# Minibinder design against a metallo-beta-lactamase domain protein

The target is a metallo-beta-lactamase domain-containing protein from Gammaproteobacteria.

Target sequence: MKLTFYGVRGSIPAPGKDFIEYGGNTACVHIELNDGTDIVLDAGTGIKRLGTHLVSKDSDIHLLLSHNHWDHIQGFPFFAPIFQSDRKIFITPGCTAFQQQDDAVLRQMNGSTFPVDHHSLPSVIQILPRINRGENRQIGSATVSTQAMNHPGSGSSYLIEADGKRLAYITDNELYPPHNKHTDFLQWVEFAKDADIIIHDAQYLQTDMPTKSGWGHSVAEETVKLAMACNAKRLALYSHDHDRTDQDIRAIEQHCHDVVKLGGAELTVFAAAEGMTIDLNRPQ

Starting binder: MREEFLEYLREKIRDILENFQDSYKEVLKRILRLEAVDAYLNFKDEDEDELEEVFREEIEIFLEILEENGYEDIFDDDLEDFESFEEKLRRRR

Predicted structure:
């Protein structure tokens, strides 16, 4: 199981010289299984560059969406494989059709907000049912399950089990939401227990609370506490606030290192950066 | 600010304890040590009295919420170890 970060920014792209080290593209993570299966987590602006890589492969593409917010779908029209004849792309929505449209990622391609209507695409795109809580789906050699996000409009976090490894993708989640709680802290611990990596929303700082309470994001220090409670091996701080410079993210990372050191745990914490590749089956 | 920090702590502990079971005692102990680490890192550059007061108020909040949820004695044997850990943190200043 090998993962690559293609987009790590929350809410809106962050272009500029002060955002180059970690990157300004929005949410997209690529997972390559040992059997050659390609899983894509979210379709933010980072998916464009991933598309350049995947267009040279013949594998089916499995896109897992957390939810339909703009920063998680806006890159899809620029994903080169959707323009390949007969290329198979399977899309798993993160939300129910009642709460949000499960084809929202396609509907931005309507001849108005994007000049190509998605009905004219030469690829074979199939919208699959959402993976409900308590259900599993097989994607290649992977067992994939979900947990409900604490985020406005809800959505899905993903646990991906393959190659003897466990990867938890928990984006756009508030650990202690003041209202509309879908998943409590101890349920997160059970979901991501013994994870080889947790990729978690870390958009806020302690100083953002209580002002930003209820907006569906997590305080970076609290994600460290979750990862330690899970006995996780690695924590990737993800969904960086669009105003946080490279210097700001380095300071957040250092603060989280200090929390781990003083807490006495064997957890590797890092801020996710574009182009960063991790092979979970090899020593880091 | 201390007041905002402690109000957020109160919200977190209430949320964790809402569905608490005795099997989670060791997880909760770990979380409390990490709350002390977090308080140290946020207040280590303040007066020694301010950091000491934050630590004292954290323990009070925790014990108060345990009592509210019917767990008033669950950590009696662990308080000395927790206070010793806080003392180690203060010595790092």
């Amino acid at each position: 199981m090998k993962l690559t970060f293609y987009g790590v920014r929350g809410s809106i792209p962050a272009p500029g010289k002060d955002f180059i080290e970690y990157g300004g593209n929005t949410a997209c993570v690529h997972i390559e299984l040992n059997d050659g299966t390609d899983i894509v987590l979210d379709a933010g602006t980072g998916i464009k560059r991933l598309g350049t890589h995947l267009v040279s492969k013949d594998s089916d593409i499995h896109l897992l969406l957390s939810h339909n917010h703009w920063d998680h779908i806006q890159g899809f029209p620029f994903f080169a494989p959707i323009f390949q004849s007969d290329r198979k792309i399977f899309i798993t929505p993160g939300c129910t059709a009642f709460q949000q449209q499960d084809d929202a990622v396609l509907r931005q391609m309507n001849g108005s907000t994007f000049p190509v209507d998605h009905h004219s695409l030469p690829s074979v795109i199939q919208i699959l049912p959402r993976i409900n809580r308590g259900e599993n789906r097989q994607i290649g050699s992977a067992t994939v399950s979900t947990q409900a996000m604490n985020h406005p409009g809800s959505g899905s976090s993903y646990l991906i089990e393959a190659d003897g490894k466990r990867l938890a993708y928990i984006t756009d989640n508030e650990l202690y939401p003041p209202h509309n709680k879908h998943t409590d802290f101890l349920q997160w611990v059970e979901f991501a227990k013994d994870a080889d990596i947790i990729i978690h929303d870390a958009q806020y700082l302690q100083t953002d609370m209580p002002t930003k309470s209820g907006w569906g994001h997590s305080v970076a220090e609290e994600t460290v506490k979750l990862a330690m409670a899970c006995n996780a091996k690695r924590l990737a701080l993800y969904s960086h606030d669009h105003d946080r410079t490279d210097q700001d993210i380095r300071a957040i990372e250092q603060h989280c290192h200090d929390v781990v050191k003083l807490g006495g745990a064997e957890l590797t914490v890092f801020a996710a950066a574009e182009g960063m590749t991790i092979d979970l089956n090899r020593p880091q | 600010m201390r007041e905002e920090f402690l109000e957020y702590l109160r919200e977190k502990i209430r949320d964790i304890l809402e569905n608490f079971q005795d099997s989670y005692k060791e997880v909760l102990k770990r979380i409390l040590r990490l709350e002390a680490v977090d308080a140290y890192l946020n207040f280590k550059d303040e007066d020694e009295d301010e950091l000491e007061e934050v630590f004292r108020e954290e323990i009070e909040i925790f014990l108060e919420i345990l009592e509210e949820n019917g767990y008033e004695d669950i950590f009696d044997d662990d308080l000395e170890d927790f206070e010793s850990f806080e003392e180690k943190l203060r010595r790092r200043r």

Every structure and outcome here is computed, and none comes from a measurement.

## The helix 2 face and target L262

The first candidate makes three replacements in the starting binder, the initial incumbent: F20L, L34I and L41Y. Loop residue F20 grazes target L186, while on helix 2, L34 rests on target K225 and M228, and L41 on target H255, D258, V259 and L262. The set is predicted to destabilize the complex severely. No reliable pose emerges, and no single replacement can be blamed.

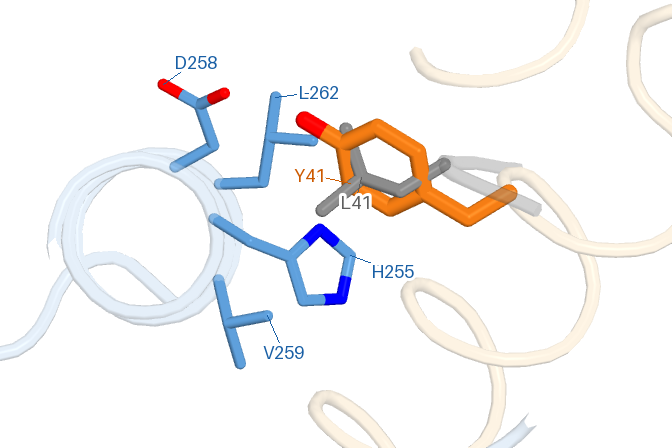
L41Y beside target H255, D258, V259 and L262, with the old side chain gray, the new one orange and target residues blue. Dashes in these pictures mark polar contacts in a single prediction; the text counts only contacts that most of the models share.

F85H changes a helix 4 residue that just reaches target L262. Strong destabilization is predicted, with no dependable placement of the binder. Histidine may be too polar here.

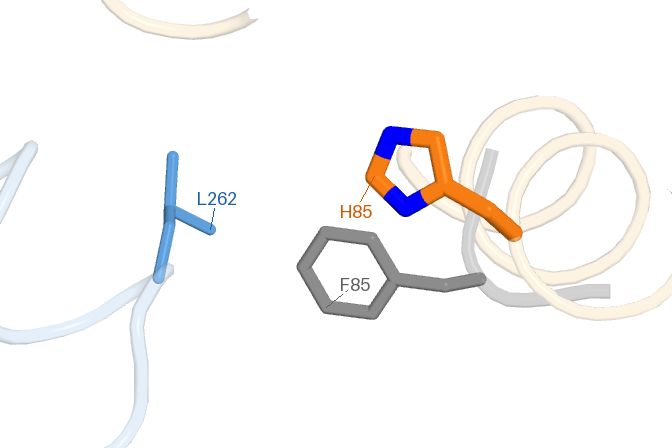
F85H near target L262, with the variant laid onto the earlier pose.

## Helix 1 and the middle of helix 2

E4D shortens a helix 1 acid that lies against target P210. It is predicted to stabilize the complex and enters the incumbent. D4 has no persistent target contact in this model, so contacts do not explain the gain.

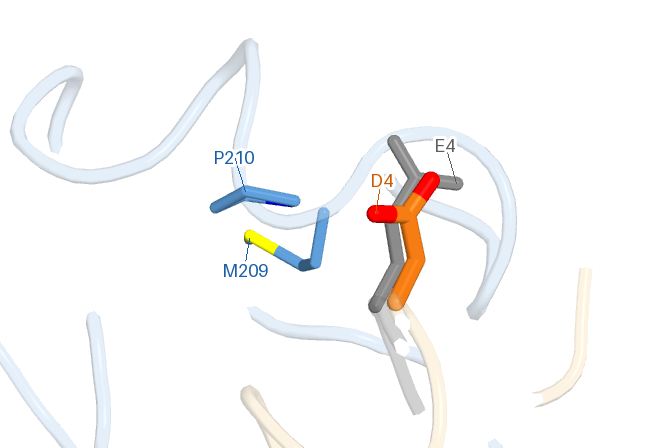
E4D beside target M209 and P210.

I16V trims a helix 1 residue resting on target Y176 and F185, while E35K reverses a helix 2 charge paired with target K225 and close to target E222. Together they are predicted to destabilize the complex greatly. The pose is uncertain, but reduced hydrophobic packing or a broken salt bridge could be responsible.

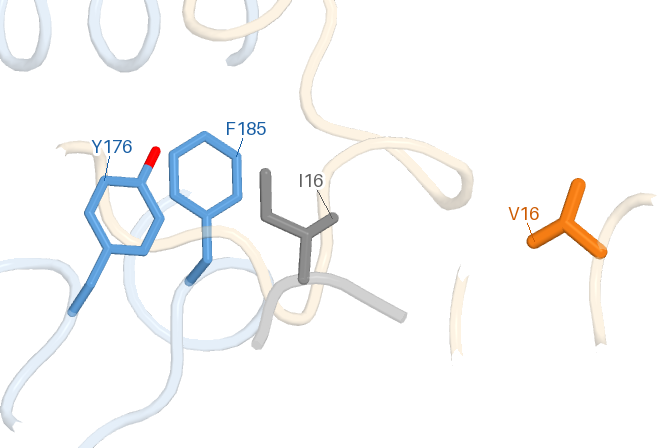
I16V by target Y176 and F185, with the variant laid onto the earlier pose.

V37I enlarges a helix 2 residue nestled against target V259 and L262. The prediction is a far less stable complex, without a trustworthy pose. The extra methyl group may fit poorly.

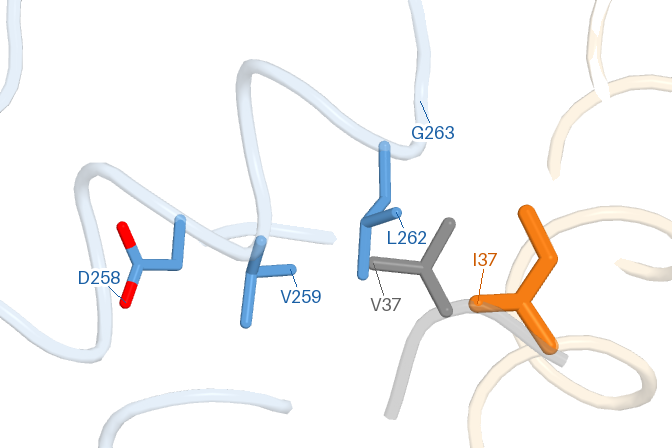
V37I among target D258, V259, L262 and G263.

Y8I removes a helix 1 ring lying on target Q206 and M209, and E35V removes the acid paired with target K225. This candidate is predicted to destabilize the complex sharply. No clear binding mode remains, and either loss could matter.

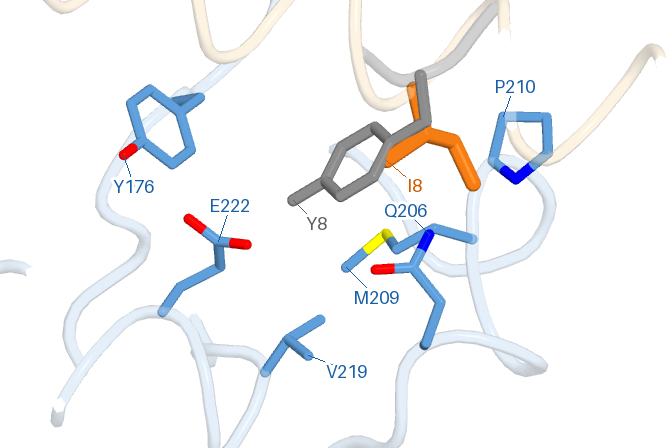
Y8I near target Q206, M209 and V219, with the variant laid onto the earlier pose.

## Helix 4 and a nearby loop

D78N neutralizes a loop residue with no lasting target contact. Heavy destabilization is predicted, and the binder cannot be placed reliably. The contacts offer no explanation.

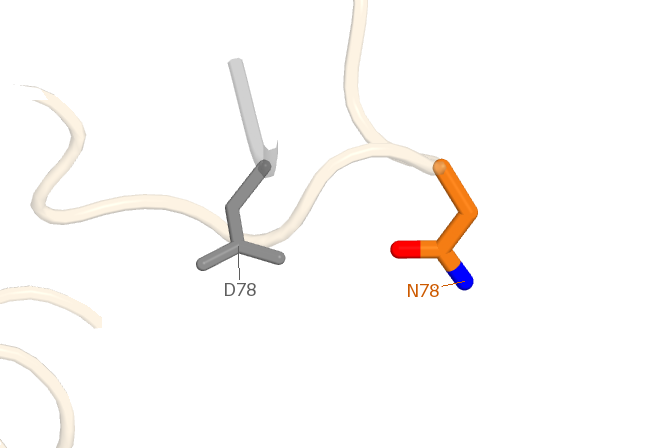
D78N with the variant laid onto the earlier pose and no target residue close enough to draw.

F85M puts a flexible chain in place of the ring grazing target L262. It is predicted to destabilize the complex. M85 has no regular target contact, and binder V37 loses its packing on target V259. Since histidine also fares poorly, phenylalanine may help support the binder's own fold.

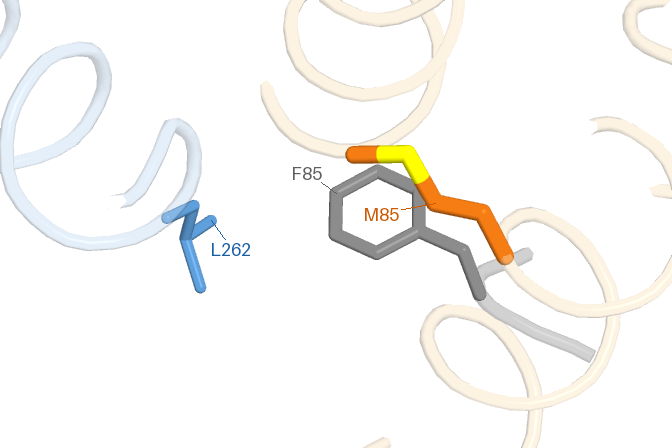
F85M near target L262.

## Around target E221, K225 and K181

I13M alters a helix 1 residue without steady target contact. It comes with D38S on helix 2, where D38 forms a salt bridge with target K225 but sits near target acids E221 and E222. The pair is predicted to stabilize the complex greatly, and both carry forward. M13 still has no steady partner, while S38 hydrogen-bonds to target E221 and K225, and binder N42 gains a hydrogen bond to target E221. Relief of charge repulsion is a likely reason, although neither replacement is tested alone.

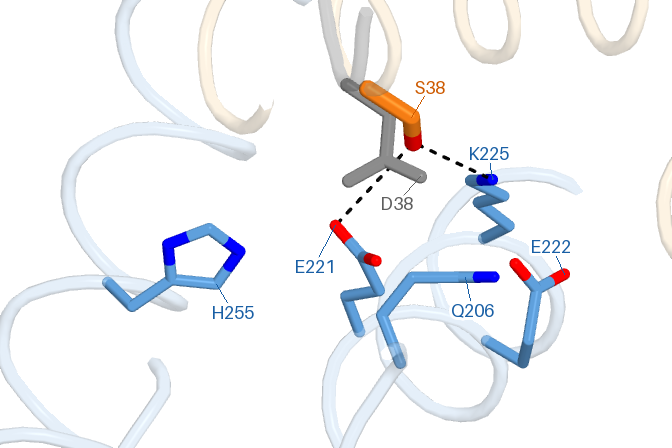
D38S with target Q206, E221, E222, K225 and H255.

E18Q neutralizes a helix 1 acid paired with target K181, and F20Y adds a hydroxyl to the ring now resting on target L186. Predicted stability is about the same, so the incumbent stays. Both new residues only brush those partners, suggesting that neither contact is decisive.

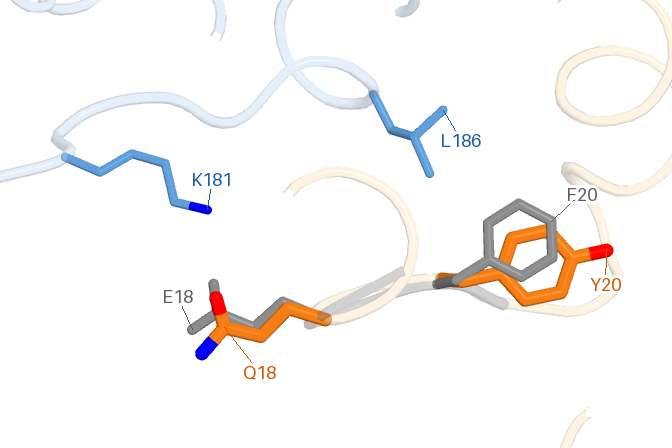
E18Q and F20Y by target K181 and L186.

R30K changes a helix 2 residue that leans on target M228 and hydrogen-bonds to its backbone. It is predicted to leave stability essentially unchanged and is not kept. K30 loses the packing but retains the hydrogen bond, which may suffice.

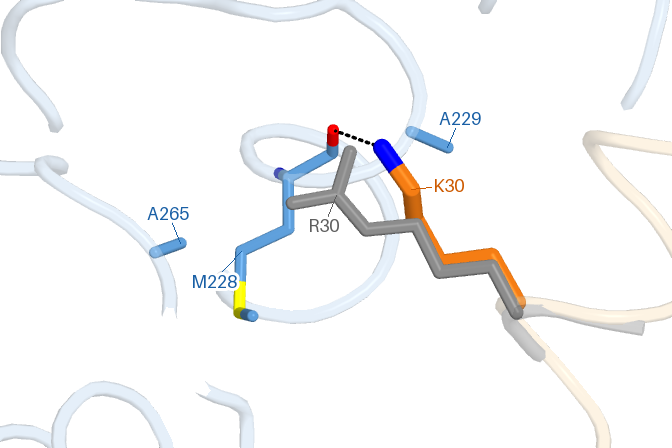
R30K near target M228, A229 and A265.

K12R and E35M alter two salt bridges: helix 1 residue K12 pairs with target E222 while touching target Y176, and E35 pairs with target K225. The candidate is predicted to destabilize the complex severely. R12 keeps only the Y176 contact and M35 has no steady partner, though binder V27 gains packing on target V189. Losing both bridges probably hurts, but their shares cannot be separated.

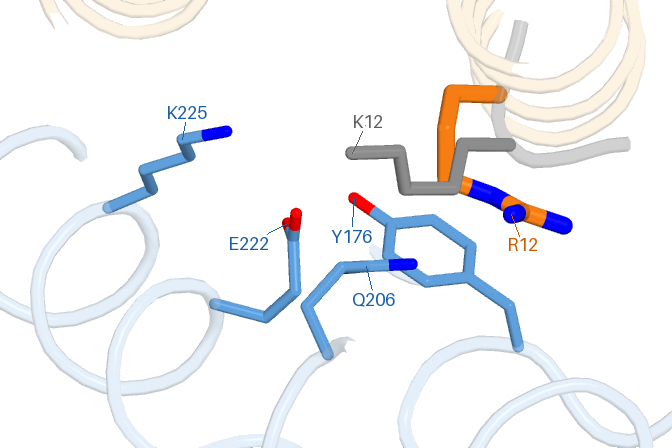
K12R with target Y176, Q206, E222 and K225.

D15S, N42Y and D47P come together. On helix 1, D15 touches target Y176 and pairs with target K181; on helix 2, N42 touches target Q206 and hydrogen-bonds to target E221; loop residue D47 has no steady target contact. The set is predicted to stabilize the complex and becomes the incumbent.

S15 keeps the Y176 contact and hydrogen-bonds to target K181 through both backbone and side chain. Y42 keeps its predecessor's contacts and adds packing on target E221 and H255, while P47 stays unengaged. Binder E11 also gains a hydrogen bond to target S213, and binder V27 meets target L186. Broader packing and added hydrogen bonds plausibly help, though no replacement earns sole credit.

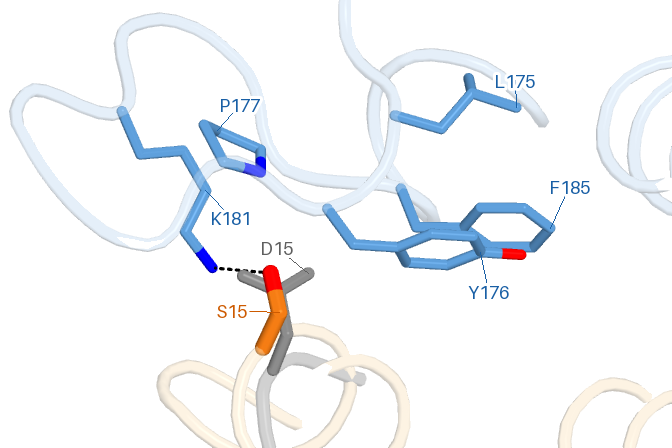
D15S among target L175, Y176, P177, K181 and F185.

## The rim of the interface

V37I, at the contact with target V259 and L262, returns alongside E86V, at a helix 4 position with no regular target contact. Destabilization of the complex is predicted. I37 keeps both partners and V86 gains none, but binder Y24 loses target E190 and binder L89 loses target L262. Both candidates containing I37 fall behind, suggesting that its bulk disturbs the fit.

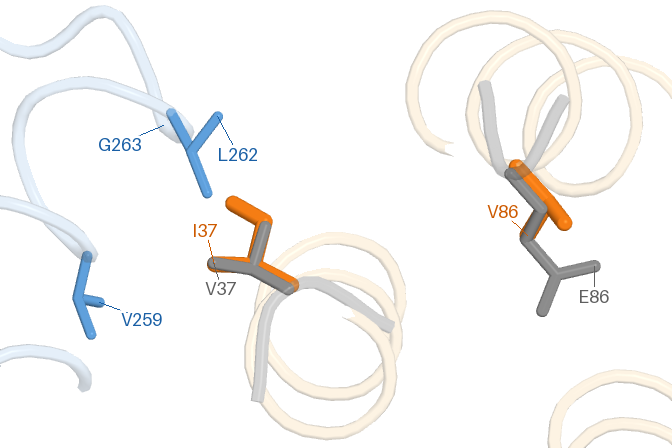
V37I and E86V with target V259, L262 and G263.

On helix 1, E7D shortens an acid touching target P210, and S15H enlarges the serine contacting target Y176 and K181. The complex is predicted to be about as stable as before, and neither is retained. D7 loses its contact, whereas H15 keeps both partners, packs against target P177 and hydrogen-bonds to its backbone. Elsewhere, binder Y8 gains target Y176 and binder E11 loses target S213, among other exchanges that may cancel out.

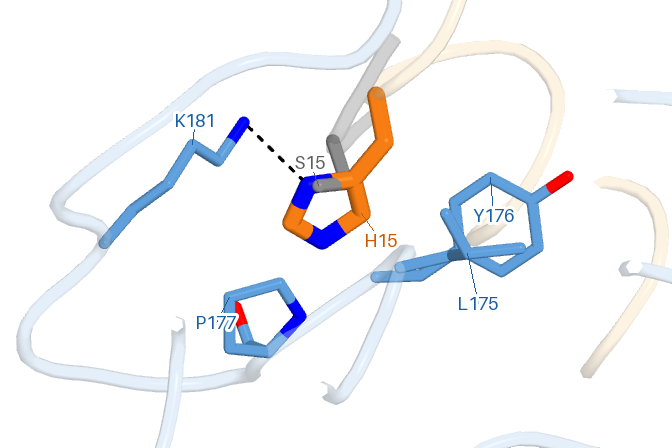
S15H beside target L175, Y176, P177 and K181.

N19G removes a loop side chain hydrogen-bonded to target D184. Little change in stability is predicted, and the incumbent stands. G19 merely skims target D184 and L186, and binder V27 loses target L186, so the hydrogen bond appears dispensable.

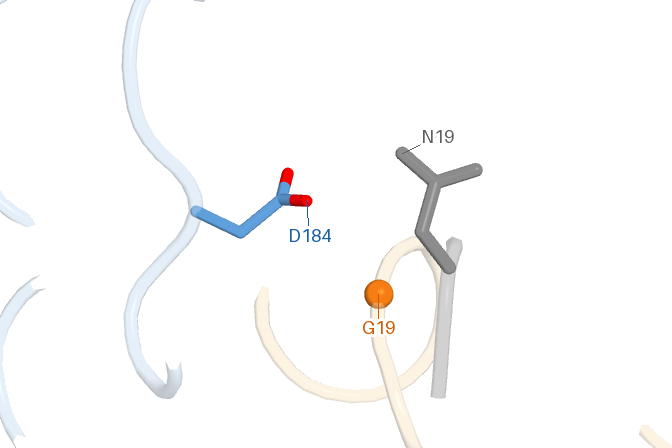
N19G near target D184.

E11F, R30L and K88E replace three charged residues. E11 hydrogen-bonds to target S213, R30 to target N231 and the M228 backbone, and helix 4 residue K88 has no steady target partner. The combination is predicted to destabilize the complex strongly. The binder shifts, none of the new residues holds a target contact, and binder D4, F5 and Y8 lose target P210, Q206 and V219, respectively. The lost hydrogen bonds may have helped orient the binder, though the charge reversal could also contribute.

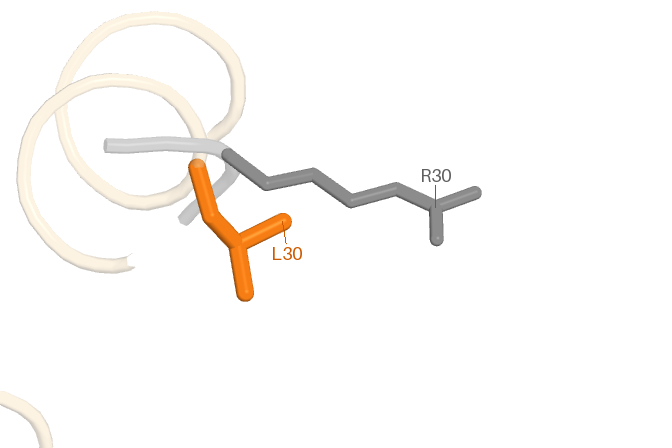
R30L with the old binder laid onto the new pose and no target residue close enough to draw.

## The whole interface

The best design carries E4D, I13M, D15S, D38S, N42Y and D47P, and is predicted to form a far more stable complex than the starting binder.

Final binder: MREDFLEYLREKMRSILENFQDSYKEVLKRILRLEAVSAYLYFKDEPEDELEEVFREEIEIFLEILEENGYEDIFDDDLEDFESFEEKLRRRR

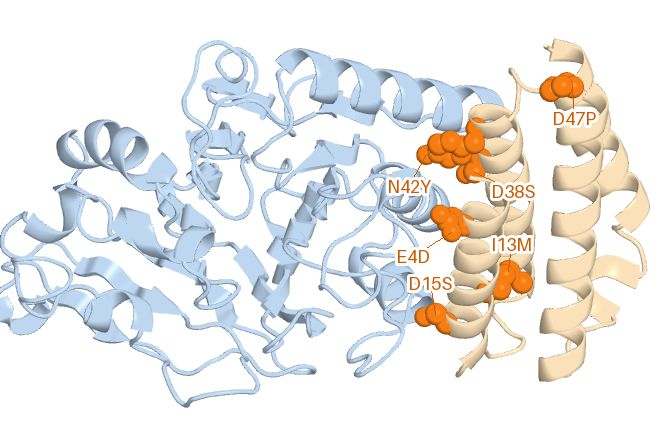
The final complex, with the target pale blue, the binder pale orange and side chains that differ from the start as orange spheres.

The predictions favor hydrophobic packing along two binder helices. On helix 1, aromatic F5 and Y8 meet target Q206, and I16 covers target Y176 and F185. On helix 2, L34 lies on target K225 and M228, while compact V37 and L41 meet target V259 and L262. Most of these preferences are inferred from contacts or grouped replacements.

Around the target's charged residues, the models favor keeping binder K12 and E35 for salt bridges to target E222 and K225. They also favor neutral hydrogen-bonding side chains: serine at binder position 38 and tyrosine at 42, both facing target E221, and serine or histidine at 15, facing target K181. Aspartate is preferred to glutamate at 4, arginine or lysine serves at 30, and positions 18 to 20 tolerate the changes tried.

The predictions argue against an acid at binder position 38, isoleucine at 37, and replacing D78 or F85, even though those two make little or no contact with the target.